# Fitting a helical minibinder to TsaE

How can a binder cover a greasy patch while satisfying the acidic side chains beside it? That is the problem at this site on tRNA threonylcarbamoyladenosine biosynthesis protein TsaE, from Alphaproteobacteria.

Target sequence: MTASRFDPQPDTGLADAPFDLPDETATAHLGAALAGLLRVGDVVALRGDLGAGKTALARAIIRARVGDPIAEVPSPTFTLLQTYDGTDGLPLAHYDLYRLDRPEDVFELDFDDALASGATLIEWPDRLGPLLPRDRLDLTLTIAGPTARHAVLTASGLAWADRLKSLRA

Starting 79-residue minibinder: QSKRDEIREEVKEYIRRKGGSEDATFEFLKRLRRKYGMSREELFDIYFFMIEELRKQPEKKRRKFRRFLRAVRRLLVAQ

Modelled complex:
Amino acid sequence: MTASRFDPQPDTGLADAPFDLPDETATAHLGAALAGLLRVGDVVALRGDLGAGKTALARAIIRARVGDPIAEVPSPTFTLLQTYDGTDGLPLAHYDLYRLDRPEDVFELDFDDALASGATLIEWPDRLGPLLPRDRLDLTLTIAGPTARHAVLTASGLAWADRLKSLRA
Amino acid sequence: QSKRDEIREEVKEYIRRKGGSEDATFEFLKRLRRKYGMSREELFDIYFFMIEELRKQPEKKRRKFRRFLRAVRRLLVAQ
């Protein structure tokens, strides 16, 4: 079996799709592809060590959604949340939860409305504990070189199972 | 299966009939928790269920769902 980057998964809601990202251009292309798939209620959980490229990938997604490849997309390290409006009107929330103390503190960051009304990108998702939505896309980045990364996308729940297939095409 | 479905049906019926104030909804949730012996995990399930229900609603109908969510959050925070 030599599916391009990913084997089709059974209907368990768990699917792994690996991507080699040899440079920052490849990271930007993955971000743009993901941006095109986002819908209301989607959660993309960005995983990886410090410096693994989570913010760079979030930035690529956001730039594609706002239609500006050079948009300033600061890391929400201090504020924990930054929001954007896509060109189609889909609200996009970018959380960086590294500094989140308790999971329930996320309620002070408009979490209900982010989840109900738009798409949500979450760095350091394990800080949410039981508040991490079970229906989500997990994207795990690991360092493969100075600008090279390896990404593994895993669908949890049913929302992303079919959409990951379109990334393989 | 039936416990989770029964809880969700009671929640939907509560919202359909009344919605109530945030305080009344908080008291409803405490009664619901006692009635079914709900764990904290089951309260998180209610939270996400209500997010899904809120998403389905036109804007003019969202106020009572948001009020319900505030009551759920209050219960989750109170520990």

All structures and outcomes here come from computed models of the complex, not from measurements.

The binder meets TsaE through helices 3 and 4. Each trial changes the best binder so far, called the baseline, and is compared with it. Residues numbered above 100 are the target's; the rest are the binder's unless stated.

## Trial 1: Tryptophan in place of Phe48, isoleucine in place of Leu54, glutamine in place of Arg73

Problem: On helix 3, Phe48 touches Leu131 and Pro133, and Leu54 touches Ala116. On helix 4, Arg73 contacts Phe107 and salt-bridges Asp112. How do these changes fare?

Solution: The variant comes out far behind in the prediction. Trp48 additionally reaches Leu115 and Leu132, and Ile54 keeps Ala116, but Gln73 offers Asp112 only a hydrogen bond, and Tyr47 loses Phe111 and Asp112. Crowding or the lost charge could be responsible.

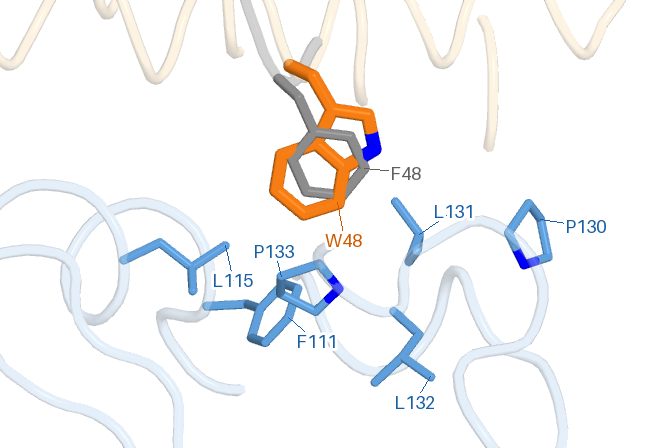
Tryptophan in place of Phe48 near Leu131 and Pro133, with the old side chain gray, the new one orange and target residues blue. The close-ups each come from a single predicted structure, whose polar contacts are dashed; the text goes by what most predictions agree on, which may be fewer bonds.

## Trial 2: Valine in place of Phe48, methionine in place of Arg55, tyrosine in place of Arg66

Problem: Phe48 rests on Leu131 and Pro133. Arg55, on helix 3, touches target Val40 and Gly41 and hydrogen-bonds to Leu115's backbone. Arg66, on helix 4, salt-bridges Asp113. What happens?

Solution: The design falls far behind, with no reliable predicted placement. Losing a ring and polar links together may explain this, though no change is isolated.

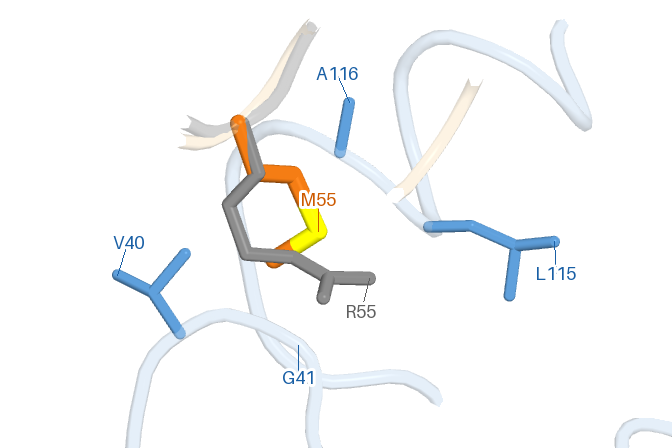
Methionine in place of Arg55, overlaid on the baseline pose near target Val40, Gly41 and Leu115.

## Trial 3: Phenylalanine in place of Tyr47, tyrosine in place of Arg62, glutamine in place of Leu76

Problem: Tyr47, on helix 3, lies against Phe107, Phe111 and Leu131 and hydrogen-bonds to Asp112. On helix 4, Arg62 grazes Ser117 and Leu76 touches Phe107. What follows?

Solution: The prediction puts this variant far behind and leaves its position uncertain. The missing hydroxyl at 47 and the polar side chain at 76 are both plausible causes.

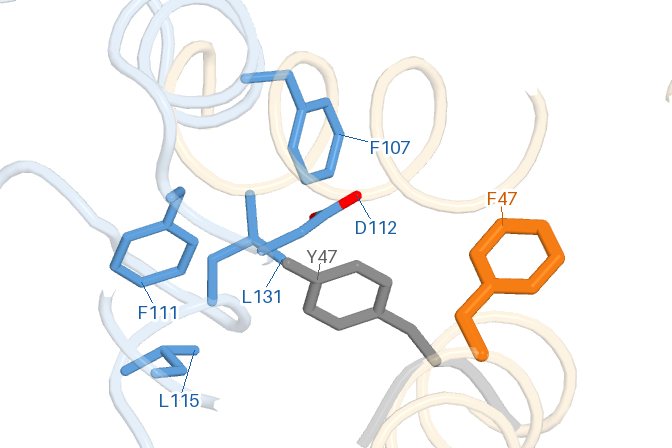
Phenylalanine in place of Tyr47, overlaid on the baseline pose near Phe107, Phe111 and Asp112.

## Trial 4: Tyrosine in place of Phe48

Problem: Phe48 meets the nonpolar Leu131 and Pro133. What does adding a hydroxyl do?

Solution: It leaves the design far behind in the prediction. Tyr48 keeps Pro133 and hydrogen-bonds to Leu131's backbone, but Tyr47 loses Phe111 and Leu131. The new bond seems to come at the expense of neighboring packing.

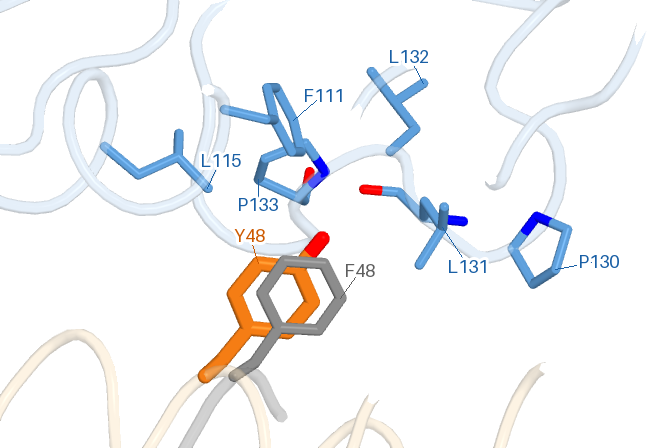
Tyrosine in place of Phe48, with Phe111, Leu131 and Pro133.

## Trial 5: Leucine in place of Tyr47

Problem: Tyr47 touches both the target's aromatic rings and Asp112. How does a smaller, purely hydrophobic residue compare?

Solution: Leucine comes out far behind, and the modelled complex is unreliable. It probably cannot replace tyrosine's combination of ring packing and hydrogen bonding.

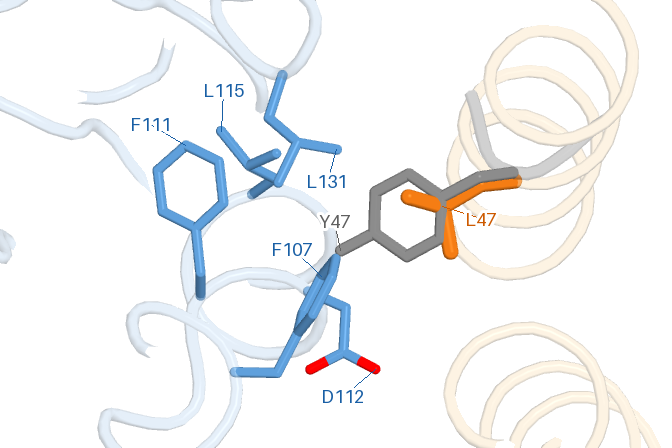
Leucine in place of Tyr47, with Phe107, Phe111 and Asp112.

## Trial 6: Arginine in place of Glu41 and of Ile51, methionine in place of Arg55

Problem: Along helix 3, Glu41 salt-bridges Arg134, Ile51 touches Asp112, Leu115 and Ala116, and Arg55 hydrogen-bonds to Leu115's backbone. What does redistributing charge do?

Solution: The variant lands far behind in the prediction, without a dependable arrangement. Arg41 might repel Arg134, Arg51 might fit poorly against Leu115, and Met55 cannot supply arginine's hydrogen bond. Their effects cannot be separated.

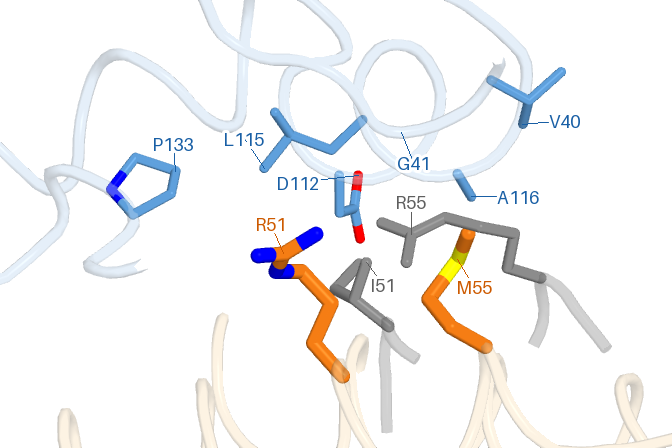
Methionine in place of Arg55 and arginine in place of Ile51, near target Val40, Asp112 and Leu115.

## Trial 7: Proline in place of Arg40

Problem: Arg40, early in helix 3, only brushes Glu104. How does a rigid, uncharged residue fare here?

Solution: Proline comes out ahead in the prediction and enters the baseline. It makes no lasting target contact, while Arg62 gains a hydrogen bond to Ser117. Proline may steady the start of the helix, but the local contacts do not explain the gain.

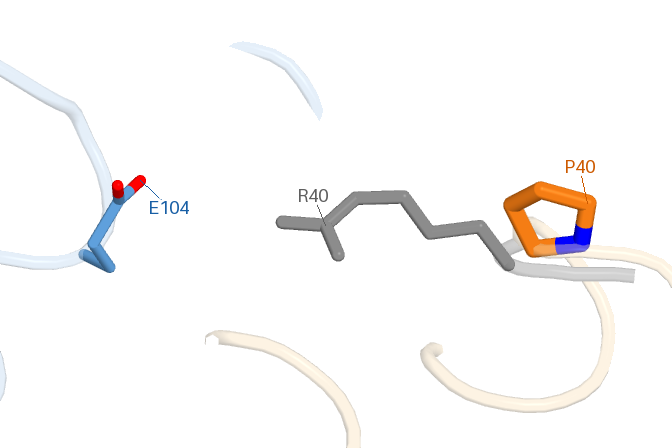
Proline in place of Arg40, with Glu104.

## Trial 8: Leucine in place of Phe48

Problem: Phe48 still sits against Leu131 and Pro133. What if this position stays hydrophobic without a ring?

Solution: The design drops far behind in the prediction. Leu48 touches only Pro133, and the links from Arg62 to Ser117 and Arg66 to Asp113 disappear. With larger and smaller replacements all trailing, phenylalanine's particular shape appears to matter.

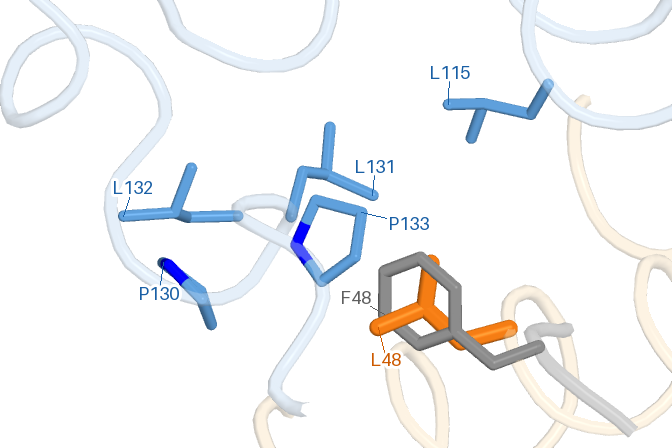
Leucine in place of Phe48, with Leu115, Leu131 and Pro133.

## Trial 9: Isoleucine in place of Phe44 and of Leu76, lysine in place of Arg73

Problem: Phe44, on helix 3, covers Pro130 and Leu131. Arg73 touches Phe107 and salt-bridges Asp112, while Leu76 now only skims Phe107. Where does this combination land?

Solution: It comes out ahead in the prediction, and all three changes join the baseline. Ile44 and Lys73 preserve their predecessors' contacts, Ile76 settles against Phe107, and Phe48 gains Leu115, though Tyr47 loses Leu131. Closer packing with the charge retained may help, but no single change can be credited.

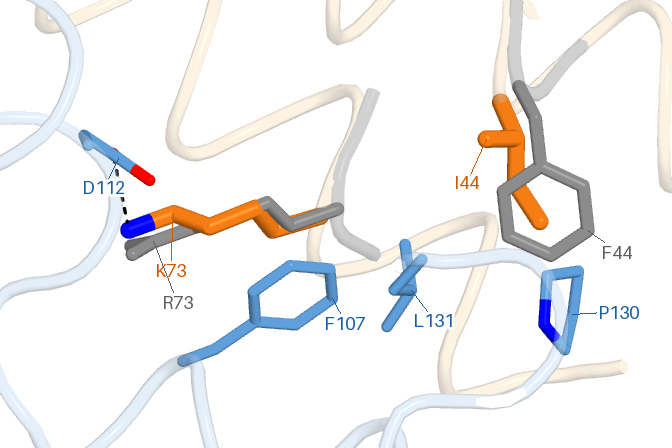
Lysine in place of Arg73 and isoleucine in place of Phe44, with Phe107, Asp112, Pro130 and Leu131.

## Trial 10: Phenylalanine in place of Tyr47 and of Leu54, glutamate in place of Lys73

Problem: Tyr47 hydrogen-bonds to Asp112, Lys73 pairs with the same carboxylate, and Leu54 touches Ala116. What is the effect?

Solution: This variant finishes far behind, with no trustworthy predicted docking. A likely reason is that Asp112 loses its polar partners and would face another negative charge, though Phe54's bulk may contribute.

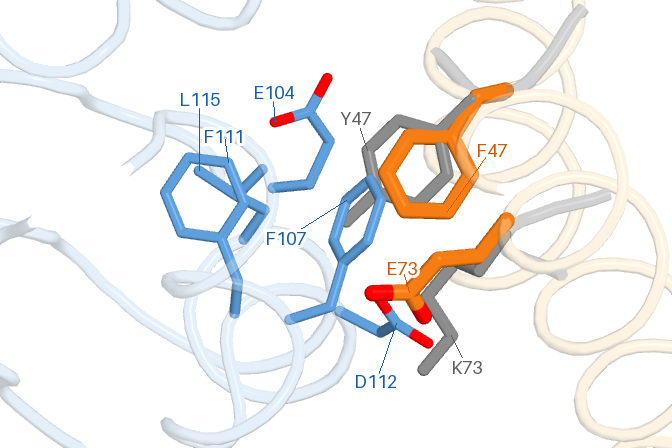
Phenylalanine in place of Tyr47 and glutamate in place of Lys73, overlaid on the baseline pose near Phe107 and Asp112.

## Trial 11: Asparagine in place of Ser21

Problem: Ser21 lies in a loop without persistent target contact. What does another polar residue do?

Solution: The prediction is about level, so the baseline stands. Asn21 also lacks steady contact, which probably explains the tolerance.

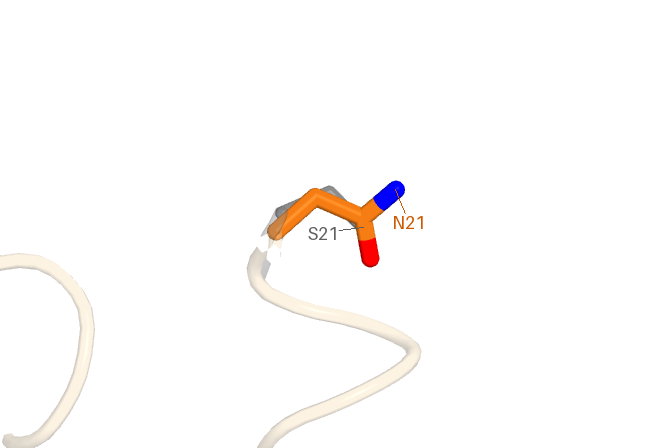
Asparagine in place of Ser21, with no target residue close enough to draw.

## Trial 12: Asparagine in place of Tyr47

Problem: Tyr47 contacts Phe107 and Phe111 and hydrogen-bonds to Asp112. How does a small hydrogen-bond donor compare?

Solution: Asparagine ends far behind in the prediction, which cannot place the binder reliably. Like leucine, it presumably lacks the aromatic surface and polar reach needed here.

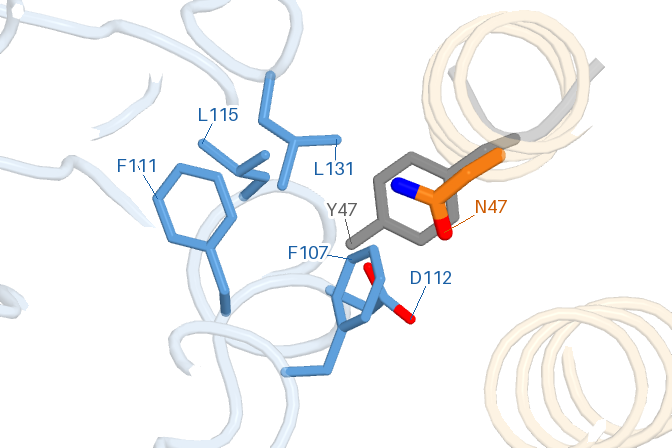
Asparagine in place of Tyr47, with Phe107, Phe111 and Asp112.

## Trial 13: Isoleucine in place of Leu69

Problem: Leu69, on helix 4, hardly reaches Asp112. Does moving its branch point matter?

Solution: The designs come out roughly even in the prediction, and Leu69 stays. Ile69 rests against Asp112 and Phe48 gains Phe111, but Arg66 loses its salt bridge, and Tyr47's hydrogen bond shifts to Asp112's backbone. Gains and losses may cancel.

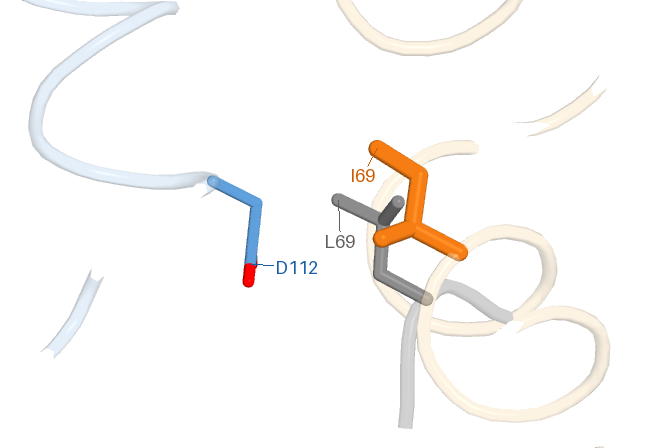
Isoleucine in place of Leu69, with Asp112.

## Trial 14: Valine in place of Ile51, isoleucine in place of Leu69 and of Val77

Problem: Ile51 touches Asp112, Leu115 and Ala116. On helix 4, Leu69 grazes Asp112 and Val77 meets Glu104 and Phe107. What does reshaping them do?

Solution: Neither design pulls ahead in the prediction, and the baseline remains. Val51 and Ile77 keep the same partners, and Ile69 contacts Asp112. These positions seem to accept similar aliphatic residues, at least together.

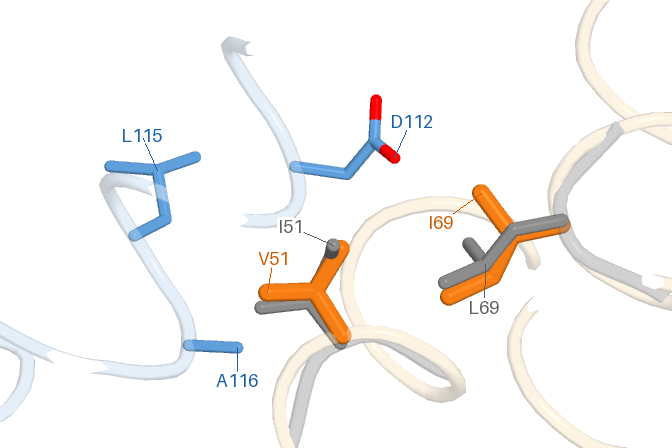
Valine in place of Ile51 and isoleucine in place of Leu69, with Asp112, Leu115 and Ala116.

## Trial 15: Serine in place of Thr25, leucine in place of Glu41, glutamine in place of Glu59

Problem: These residues, on helices 2, 3 and 4 respectively, make no consistent target contact in the current baseline. How does the variant compare?

Solution: It runs about level in the prediction and is not kept. Leu41 reaches Pro130, while Ser25 and Gln59 find no steady partner. Arg55 loses target Val40 and Gly41, and Tyr47's hydrogen bond moves to Asp112's backbone, perhaps offsetting the added packing.

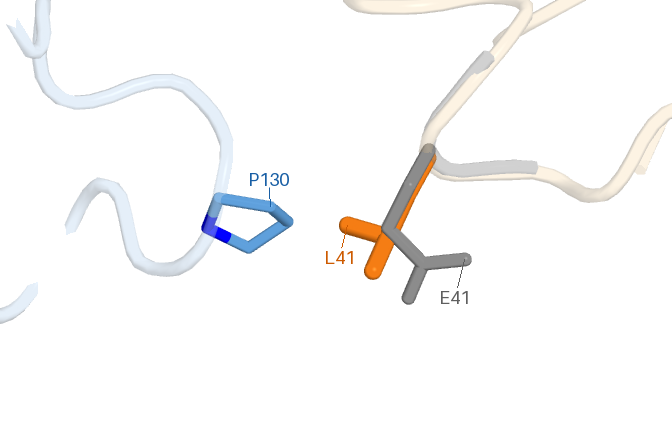
Leucine in place of Glu41, with Pro130.

## The resulting design

The best design comes from trial 9 and is ahead of the start in the prediction, with a confidently modelled interface. It carries proline in place of Arg40, isoleucine in place of Phe44 and of Leu76, and lysine in place of Arg73.

Final sequence: QSKRDEIREEVKEYIRRKGGSEDATFEFLKRLRRKYGMSPEELIDIYFFMIEELRKQPEKKRRKFRRFLRAVKRLIVAQ

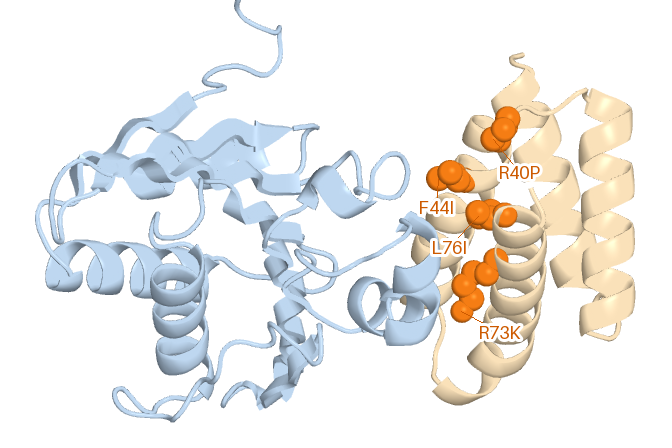
The final complex, with the target pale blue, the binder pale orange and side chains that differ from the start as orange spheres.

## What TsaE wants from a binder

The predictions favor an aromatic center on helix 3: tyrosine at 47 to span Phe107, Phe111 and Asp112, and phenylalanine at 48 against Leu115, Leu131 and Pro133. Single changes support both preferences.

Around that center, they favor aliphatic residues at 44, 51, 54, 76 and 77, a positive charge at 73 facing Asp112, and arginines at 55 and 66 for Leu115's backbone and Asp113. This evidence is less direct, resting on contacts and combined changes. Proline at 40 helps without steadily touching the target.

The predictions argue against replacing Tyr47 or Phe48, even with close relatives, and against combinations that put a charge at 51 or remove the positive charge at 55 or 73.